Interface mutations in a minibinder against a CBS domain-containing protein

Target, a CBS domain-containing protein: MNIITGKFLKEMREKTGLSQTELAKLVGVSQAHIAKIENEKVNPRLSTVNNILFILQKRENTIKCKDVMNKNIVWVDINTPVKKAAELMKKFGISQMPVFNQGALVGSISETTIIKNFNKNIKKLLVKHILDKPFPMVHESDSIDMLPPLLEFYPAVLVAEEGKIKGIITKSDLLGMKNNSE

Starting design, a 64-residue minibinder: MPRIDLRELFRRHFGPDAEDLFPDVMMLMVINDLDPDDDEDEIVALFREALSSDDELRRRFESR

Predicted complex (target, then binder):
Amino acid sequence: MNIITGKFLKEMREKTGLSQTELAKLVGVSQAHIAKIENEKVNPRLSTVNNILFILQKRENTIKCKDVMNKNIVWVDINTPVKKAAELMKKFGISQMPVFNQGALVGSISETTIIKNFNKNIKKLLVKHILDKPFPMVHESDSIDMLPPLLEFYPAVLVAEEGKIKGIITKSDLLGMKNNSE
Amino acid sequence: MPRIDLRELFRRHFGPDAEDLFPDVMMLMVINDLDPDDDEDEIVALFREALSSDDELRRRFESR
């Protein structure tokens, strides 16, 4: 449970990048009043606190799945030879792909899947013979904060909007974003 | 488990203790339709080429 203090409001404001003057203008009070609230030199009206919270929540910089997803989804049909799936993985520098049958998502295939099923006859196998479970799906407007728990158990997550797959996110995609934000 | 003796192939050409790289060699064999019983020299050549062109794979190989 978060207790609303002047320090809490100051920290929220700083996360949004707003100055006290900019927040004051948006709330409709003086900069001095924001400063007194944040330093706990005044007991503000509840309506003023609610307006501050509303403005700061609207400006929260939340990264969505659509902002980081790879829109160029490489996929295969269930009747694709395993050799061809492996070639696509090497060609595009990917370790896994969704698998479709007549437009429907039916599973996945990965380097791990191929290796687990490796034998002298693998050159004769089709993707359908070594199909793995499908990747989970999230909505394009979902926050990326929901992805780490999913990526602990799945190598990738599909991103969809109105039932249409729009992109794919891997663990490497998230790590690349974190490194860039340093 | 595959009945392919990648351990002996690696021992002869790359030295011991390379089992963490067997998945990478297996993918090369799949992509190139290679049989470890018949194509040992070609598998070794392709893996050496991969080491020269793939910095991450080379770092894994050299760290062992």
């Amino acid at each position: 449970m978060n207790i609303i203090t002047g320090k809490f409001l100051k920290e929220m404001r700083e996360k949004t990048g707003l100055s006290q003057t900019e927040l004051a203008k948006l709330v409709g009070v003086s900069q001095a009043h924001i400063a007194k609230i944040e330093n706990e030199k005044v007991n503000p009206r509840l309506s003023t606190v609610n307006n501050i919270l509303f403005i700061l929540q609207k400006r929260e910089n939340t990264i969505k799945c659509k902002d980081v997803m790879n829109k160029n989804i490489v996929w295969v049909d269930i009747n694709t030879p395993v050799k061809k799936a492996a070639e696509l993985m090497k060609k595009f520098g990917i370790s896994q792909m969704p698998v479709f049958n007549q437009g429907a998502l039916v599973g996945s295939i990965s380097e791990t899947t191929i290796i687990k099923n490796f034998n002298k006859n693998i050159k004769k196998l089709l993707v359908k013979h070594i199909l793995d479970k499908p990747f989970p799906m999230v909505h394009e407007s979902d926050s990326i904060d929901m992805l780490p728990p999913l990526l602990e158990f799945y190598p990738a997550v599909l991103v969809a909007e109105e039932g249409k797959i729009k992109g794919i996110i891997t663990k490497s995609d998230l790590l690349g974003m974190k490194n860039n934000s340093e | 488990m595959p009945r392919i003796d990648l351990r002996e192939l690696f021992r002869r050409h790359f030295g011991p203790d390379a089992e963490d790289l067997f998945p990478d060699v297996m993918m090369l064999m799949v992509i190139n339709d290679l049989d470890p019983d018949d194509d040992e020299d070609e598998i070794v050549a392709l893996f050496r080429e991969a080491l020269s062109s793939d910095d991450e794979l080379r770092r894994r190989f050299e760290s062992r």

The site combined a nonpolar patch (A86, I114, I115, F118 and I122) with charged residues (K83, E87, K90, E111 and K120), mostly on helices, with F118 in a loop. Below, residues numbered up to 64 belong to the binder and all higher numbers to the target. Every structure and binding effect described here was computed rather than measured.

The starting design engaged mainly through helix 2. P23 lay against I115, M26 against I115 and F118, and M27 against A86, E111 and I114. M29 met F118, V30 met I114, F118 and I122, and I31 met A86, E87 and K90. In the following loop, D33 and D37 formed salt bridges with K83 and K120, respectively. Each candidate was made from the best design so far, called the working design, and compared with it.

The first candidate, V30S/I31L/D37E, was predicted to confer greatly diminished binding. It could not be placed reliably on the target, so its contacts were unknown. Serine put a polar group where V30 had met nonpolar side chains, a plausible cost, but the reshaped residue 31 and the longer acid at 37 may also have contributed.

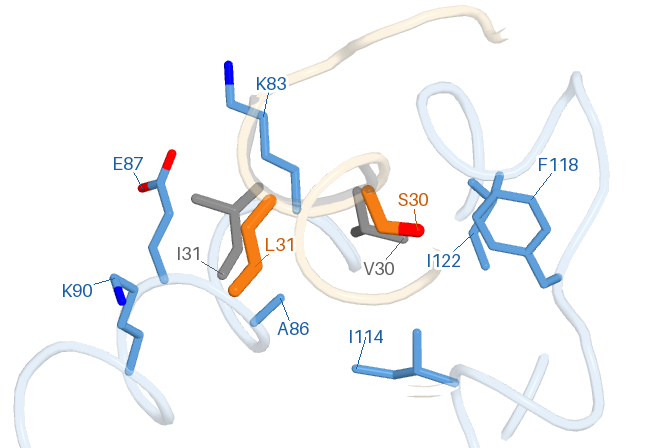
V30S/I31L laid onto the earlier design's pose near target A86, K90, I114 and F118, with old side chains gray, new ones orange and target residues blue. Only one of the repeated predictions is pictured each time, with dashes for its possible hydrogen bonds; the text follows the consensus of the predictions, so the two can differ.

For D33N/D37E, binding was expected to be weaker than the working design's. Again, no dependable pose emerged. Asparagine lacks the charge that had paired D33 with K83, while glutamate keeps the charge at 37 but shifts its reach, so either salt bridge could have suffered.

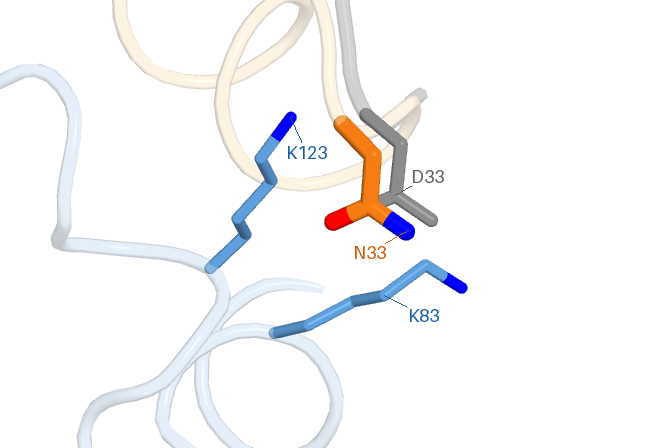
D33N with target K83 and K123.

The prediction for M29L/I31E/D37Y was, in a word, worse. Its placement was also uncertain. The mutations altered a contact with F118, removed the acid facing K120 and put a negative charge where I31 had met A86, E87 and K90. Repulsion by E87 may have offset any attraction to K90. The starting design remained the working design.

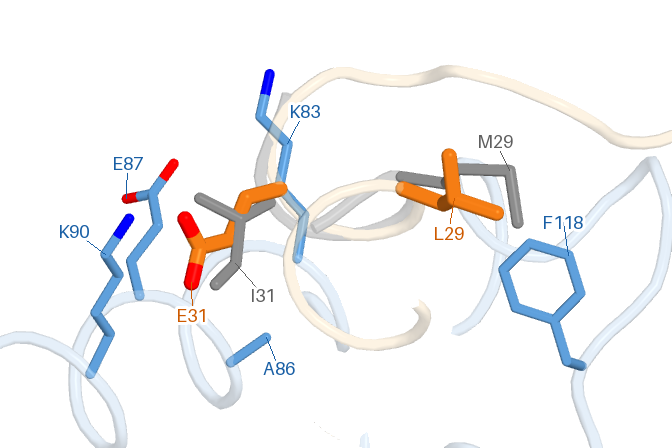
I31E and M29L with target A86, E87, K90 and F118.

R3A/L6Q/L28Q was modelled as an affinity-enhancing change. None of the original residues had held a steady target contact. Q28, on helix 2, now hydrogen-bonded to K90, Q6 on helix 1 grazed F118, and A3 remained uninvolved. Elsewhere, V30 gained A86 and P36 gained F118, although the P23 contact with I115 faded, the D37 salt bridge was lost and D24 approached the like-charged E111. An amide suits a lysine neighbor better than leucine does, making Q28 a plausible but unisolated contributor. All three mutations were carried forward.

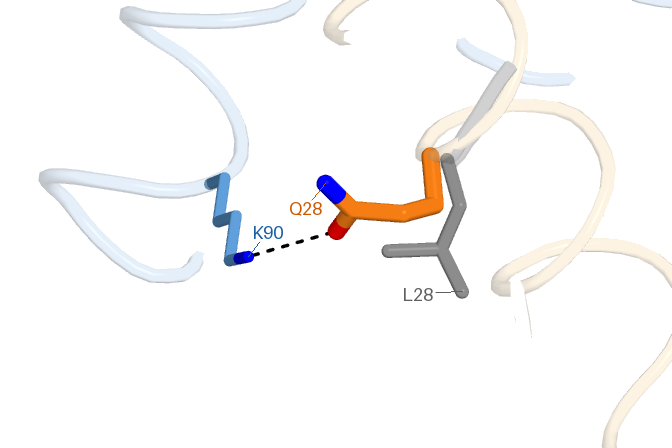
L28Q with target K90.

For M26Y/I31W, the computed binding verdict was strongly unfavorable. No reliable complex was obtained. Both positions had sat directly against the target, M26 on I115 and F118 and I31 on A86, E87 and K90, and there may have been too little room for rigid aromatic rings.

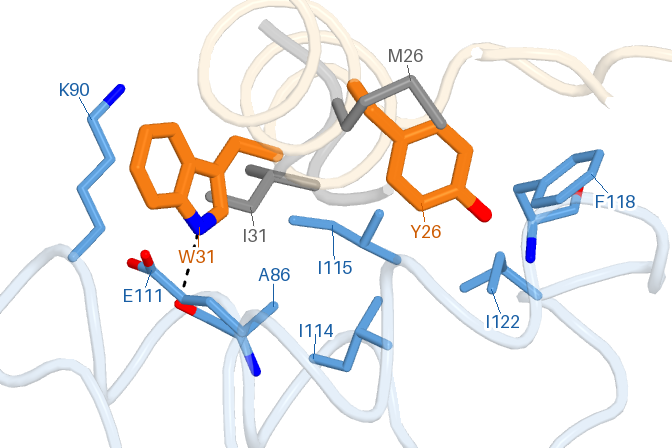
M26Y and I31W with target A86, K90, I115 and F118.

With M26A/Q28A, predicted affinity was lowered relative to the working design. A26 still reached F118 but not I115, and A28 could not hydrogen-bond to K90. V30 also lost A86. M27 picked up I115, D35 paired with K123 and D24 moved away from E111, but these changes apparently did not make up for the shortened side chains.

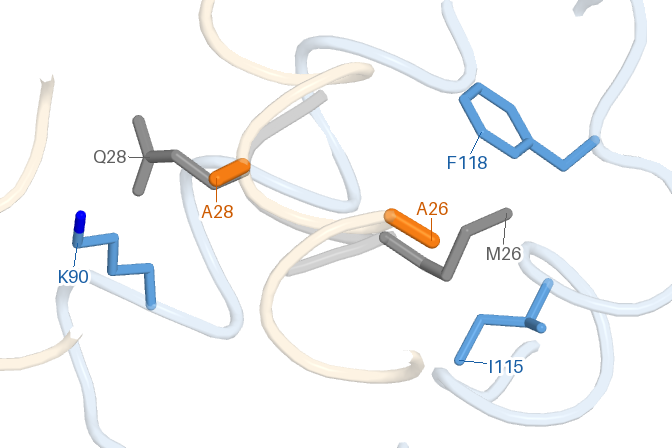
M26A and Q28A with target K90, I115 and F118.

D35Y/L46R was predicted to confer improved binding. In the loop after helix 2, D35 had rested only against K120, whereas Y35 lay against F118, I122 and K123. A tyrosine ring can cover both nonpolar residues and the hydrocarbon stem of a lysine. Position 46, on helix 3, had no steady target contact before or after, so Y35 was the likelier cause. Both mutations entered the working design.

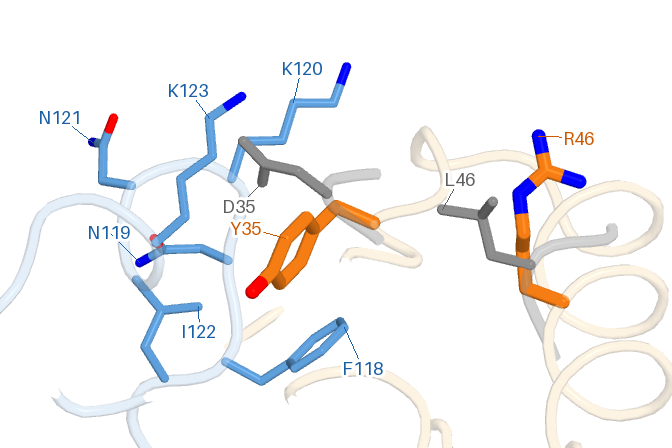
D35Y and L46R, with target F118, K120, I122 and K123.

Q6K/P23V was expected to bind more strongly than the working design. K6 settled against F118, which Q6 had only brushed. V23 contacted E111 and I115, where proline had kept just a marginal touch on I115. In addition, V30 regained I114 and Y35 reached N119. The lysine's long stem and the branched valine may each have filled out the edge of the nonpolar patch. Both were retained.

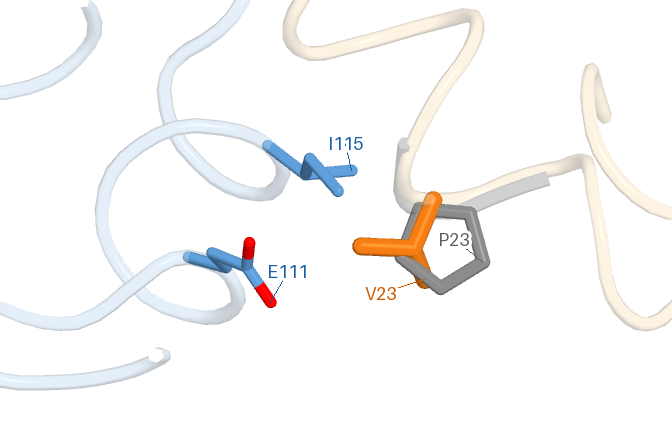
P23V with target E111 and I115.

D33S/Y35F/P36V came out worse in the prediction. S33 replaced the salt bridge to K83 with a hydrogen bond. F35 kept only K120, losing F118, N119, I122 and K123, while V36 preserved the contact with F118 and V30 gained I122. The tyrosine hydroxyl or the rigid proline may have helped position the ring, and the lost charge at 33 offered another explanation.

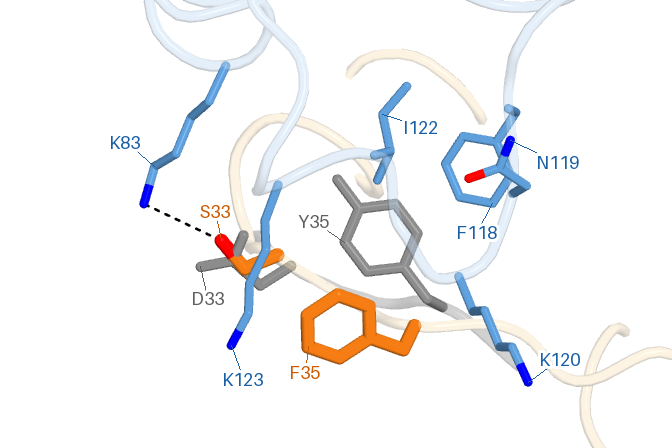
Y35F and D33S with target K83, F118, K120 and I122.

V23I/V30I/D33N was computed to be an affinity-reducing change. I23 made the same contacts as valine, but I30 kept F118 without I114, and N33 only skimmed K83. Y35 also lost N119, while M27 gained I115. The result suggested a need for charge at 33, a tight size limit at 30, or both.

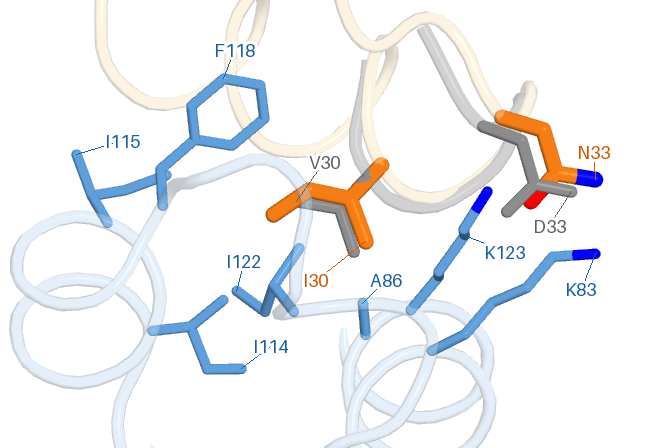
V30I and D33N with target K83, I114 and F118.

The predicted verdict on Q28A/Y35D was unfavorable. A28 gave up the hydrogen bond to K90, and D35 touched only K120 instead of the stretch from F118 to K123. The salt bridge between D37 and K120, which had returned in the working design, also disappeared, while F22 gained I115. This was consistent with useful roles for Q28 and Y35, without separating them.

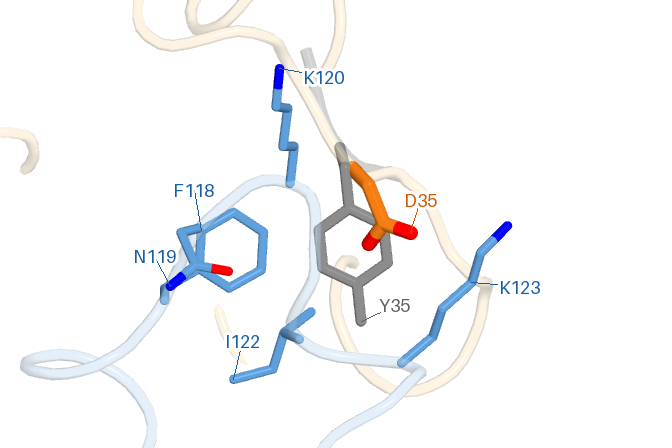
Y35D with target F118, N119, K120, I122 and K123.

Under I31H/L34H/D54E, modelled affinity fell sharply. H31 kept A86 and K90 but lost E87, and loop residue 34 remained marginal to F118. D54, in another loop, had formed a salt bridge with K90, which the longer E54 scarcely reached. V30 lost I114, D33 no longer lay snugly against K83, and the D37 salt bridge broke. Such scattered losses suggested that the binder sat differently on the site.

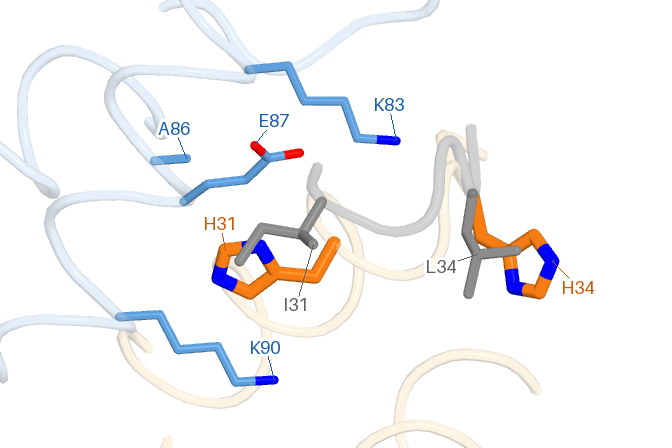
I31H and L34H with target K83, A86, E87 and K90.

V30L/I31L/L34Q was predicted to confer much poorer binding. L30 exchanged I114 for A86 while keeping F118, L31 retained isoleucine's partners, and Q34 was as peripheral as leucine had been. K6 lost F118, Y35 lost N119 and D33 loosened against K83. Leucine's different branching may have disturbed the fit of helix 2, although the contacts did not fully explain so large a decline.

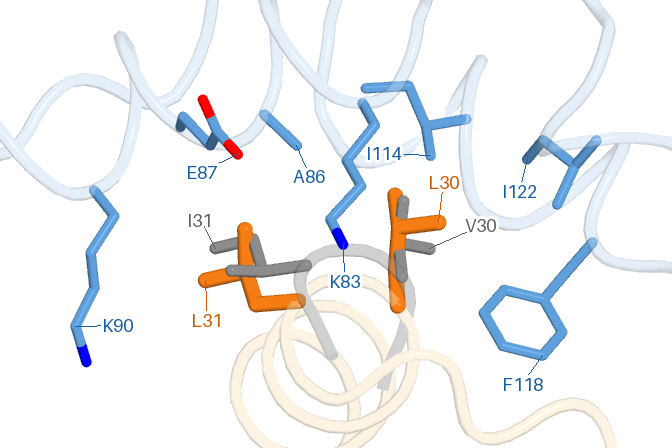
V30L and I31L with target A86, E87, K90, I114 and F118.

For K6N/I31Y, binding was expected to be far weaker than the working design's. The shorter N6 made only slight contact with F118, and Y31 kept A86 and K90 but not E87. The Q28 hydrogen bond, the V30 contact with I114 and the close fit of D33 on K83 were lost, while F22 and M27 gained I115. The ring at 31 may have displaced its neighbors.

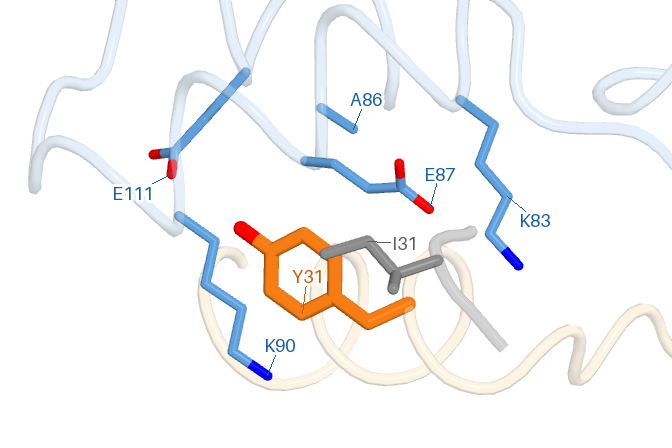
I31Y with target K83, A86, E87 and K90.

The computed outcome for M26I/M27K/V30F was much worse. I26 retained I115 and F118. K27 formed a salt bridge with E111 but gave up A86 and I114, while F30 extended to V82, K83, A86 and I122 as well as I114 and F118. Meanwhile, K6 lost F118, I31 lost A86 and D33 sat less closely on K83. The ring may have wedged the surfaces apart, and a charge at 27 may have been ill suited to the nonpolar patch.

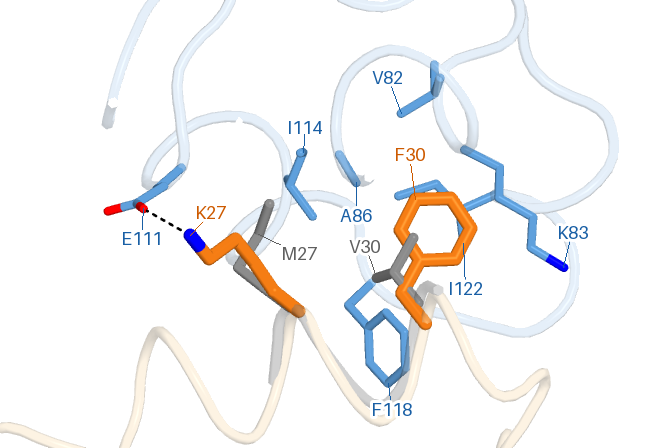
V30F and M27K with target K83, A86, E111, I114 and F118.

N32L/D33G/E49A was modelled as affinity-reducing. Positions 32, on helix 2, and 49, on helix 3, had no steady target contacts in either form. G33 lost K83 entirely and only grazed K123. V30 gained I122, but Y35 lost it, and D37 lost its salt bridge. Glycine probably both removed a charge pair and loosened the loop.

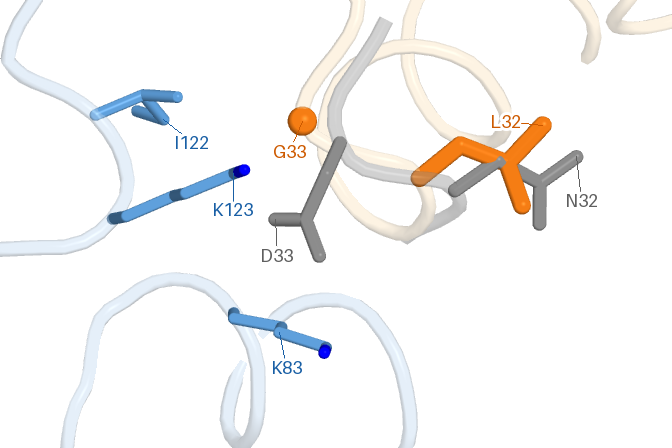
D33G and N32L with target K83, I122 and K123.

The best design overall was the eighth candidate, which differed from the start by R3A/L6K/P23V/L28Q/D35Y/L46R. It was predicted to bind far better than the starting design, with a confidently modelled interface.

Final design: MPAIDKRELFRRHFGPDAEDLFVDVMMQMVINDLYPDDDEDEIVARFREALSSDDELRRRFESR

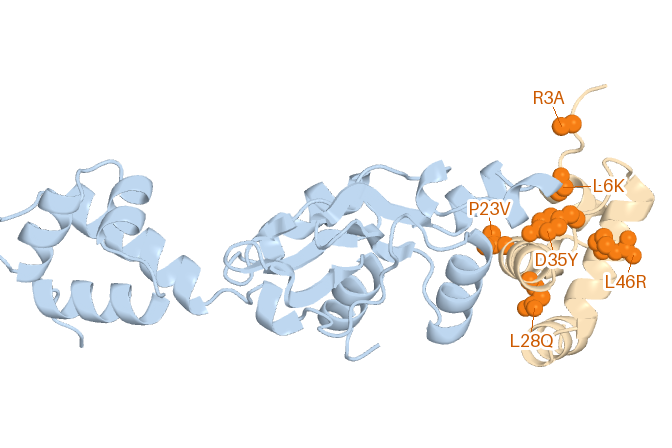
The whole final complex, with the target pale blue, the binder pale orange and side chains that differ from the start as orange spheres.

Taken together, the predictions favored a closely fitting nonpolar face on helix 2: methionines at 26, 27 and 29 and compact, β-branched V30 and I31, covering target A86, I114, I115 and F118. Around this core, they favored valine at 23 against E111 and I115, a long side chain at 6 and proline at 36 against F118, and tyrosine at 35 along the stretch from F118 to K123. The target's lysines were best met by glutamine at 28 and aspartate at 54 for K90, aspartate at 33 for K83, and aspartate at 37 for K120. Because mutations always came in groups, these individual preferences remained inferences.

The predictions disfavored every candidate that replaced V30 or I31, even with similar nonpolar residues, and every one that removed the charge at 33. They also argued against aromatic rings in the core, lysine at 27 and alanine at 26 or 28. The favored pattern was to preserve the core and its flanking salt bridges while adding contacts around the rim.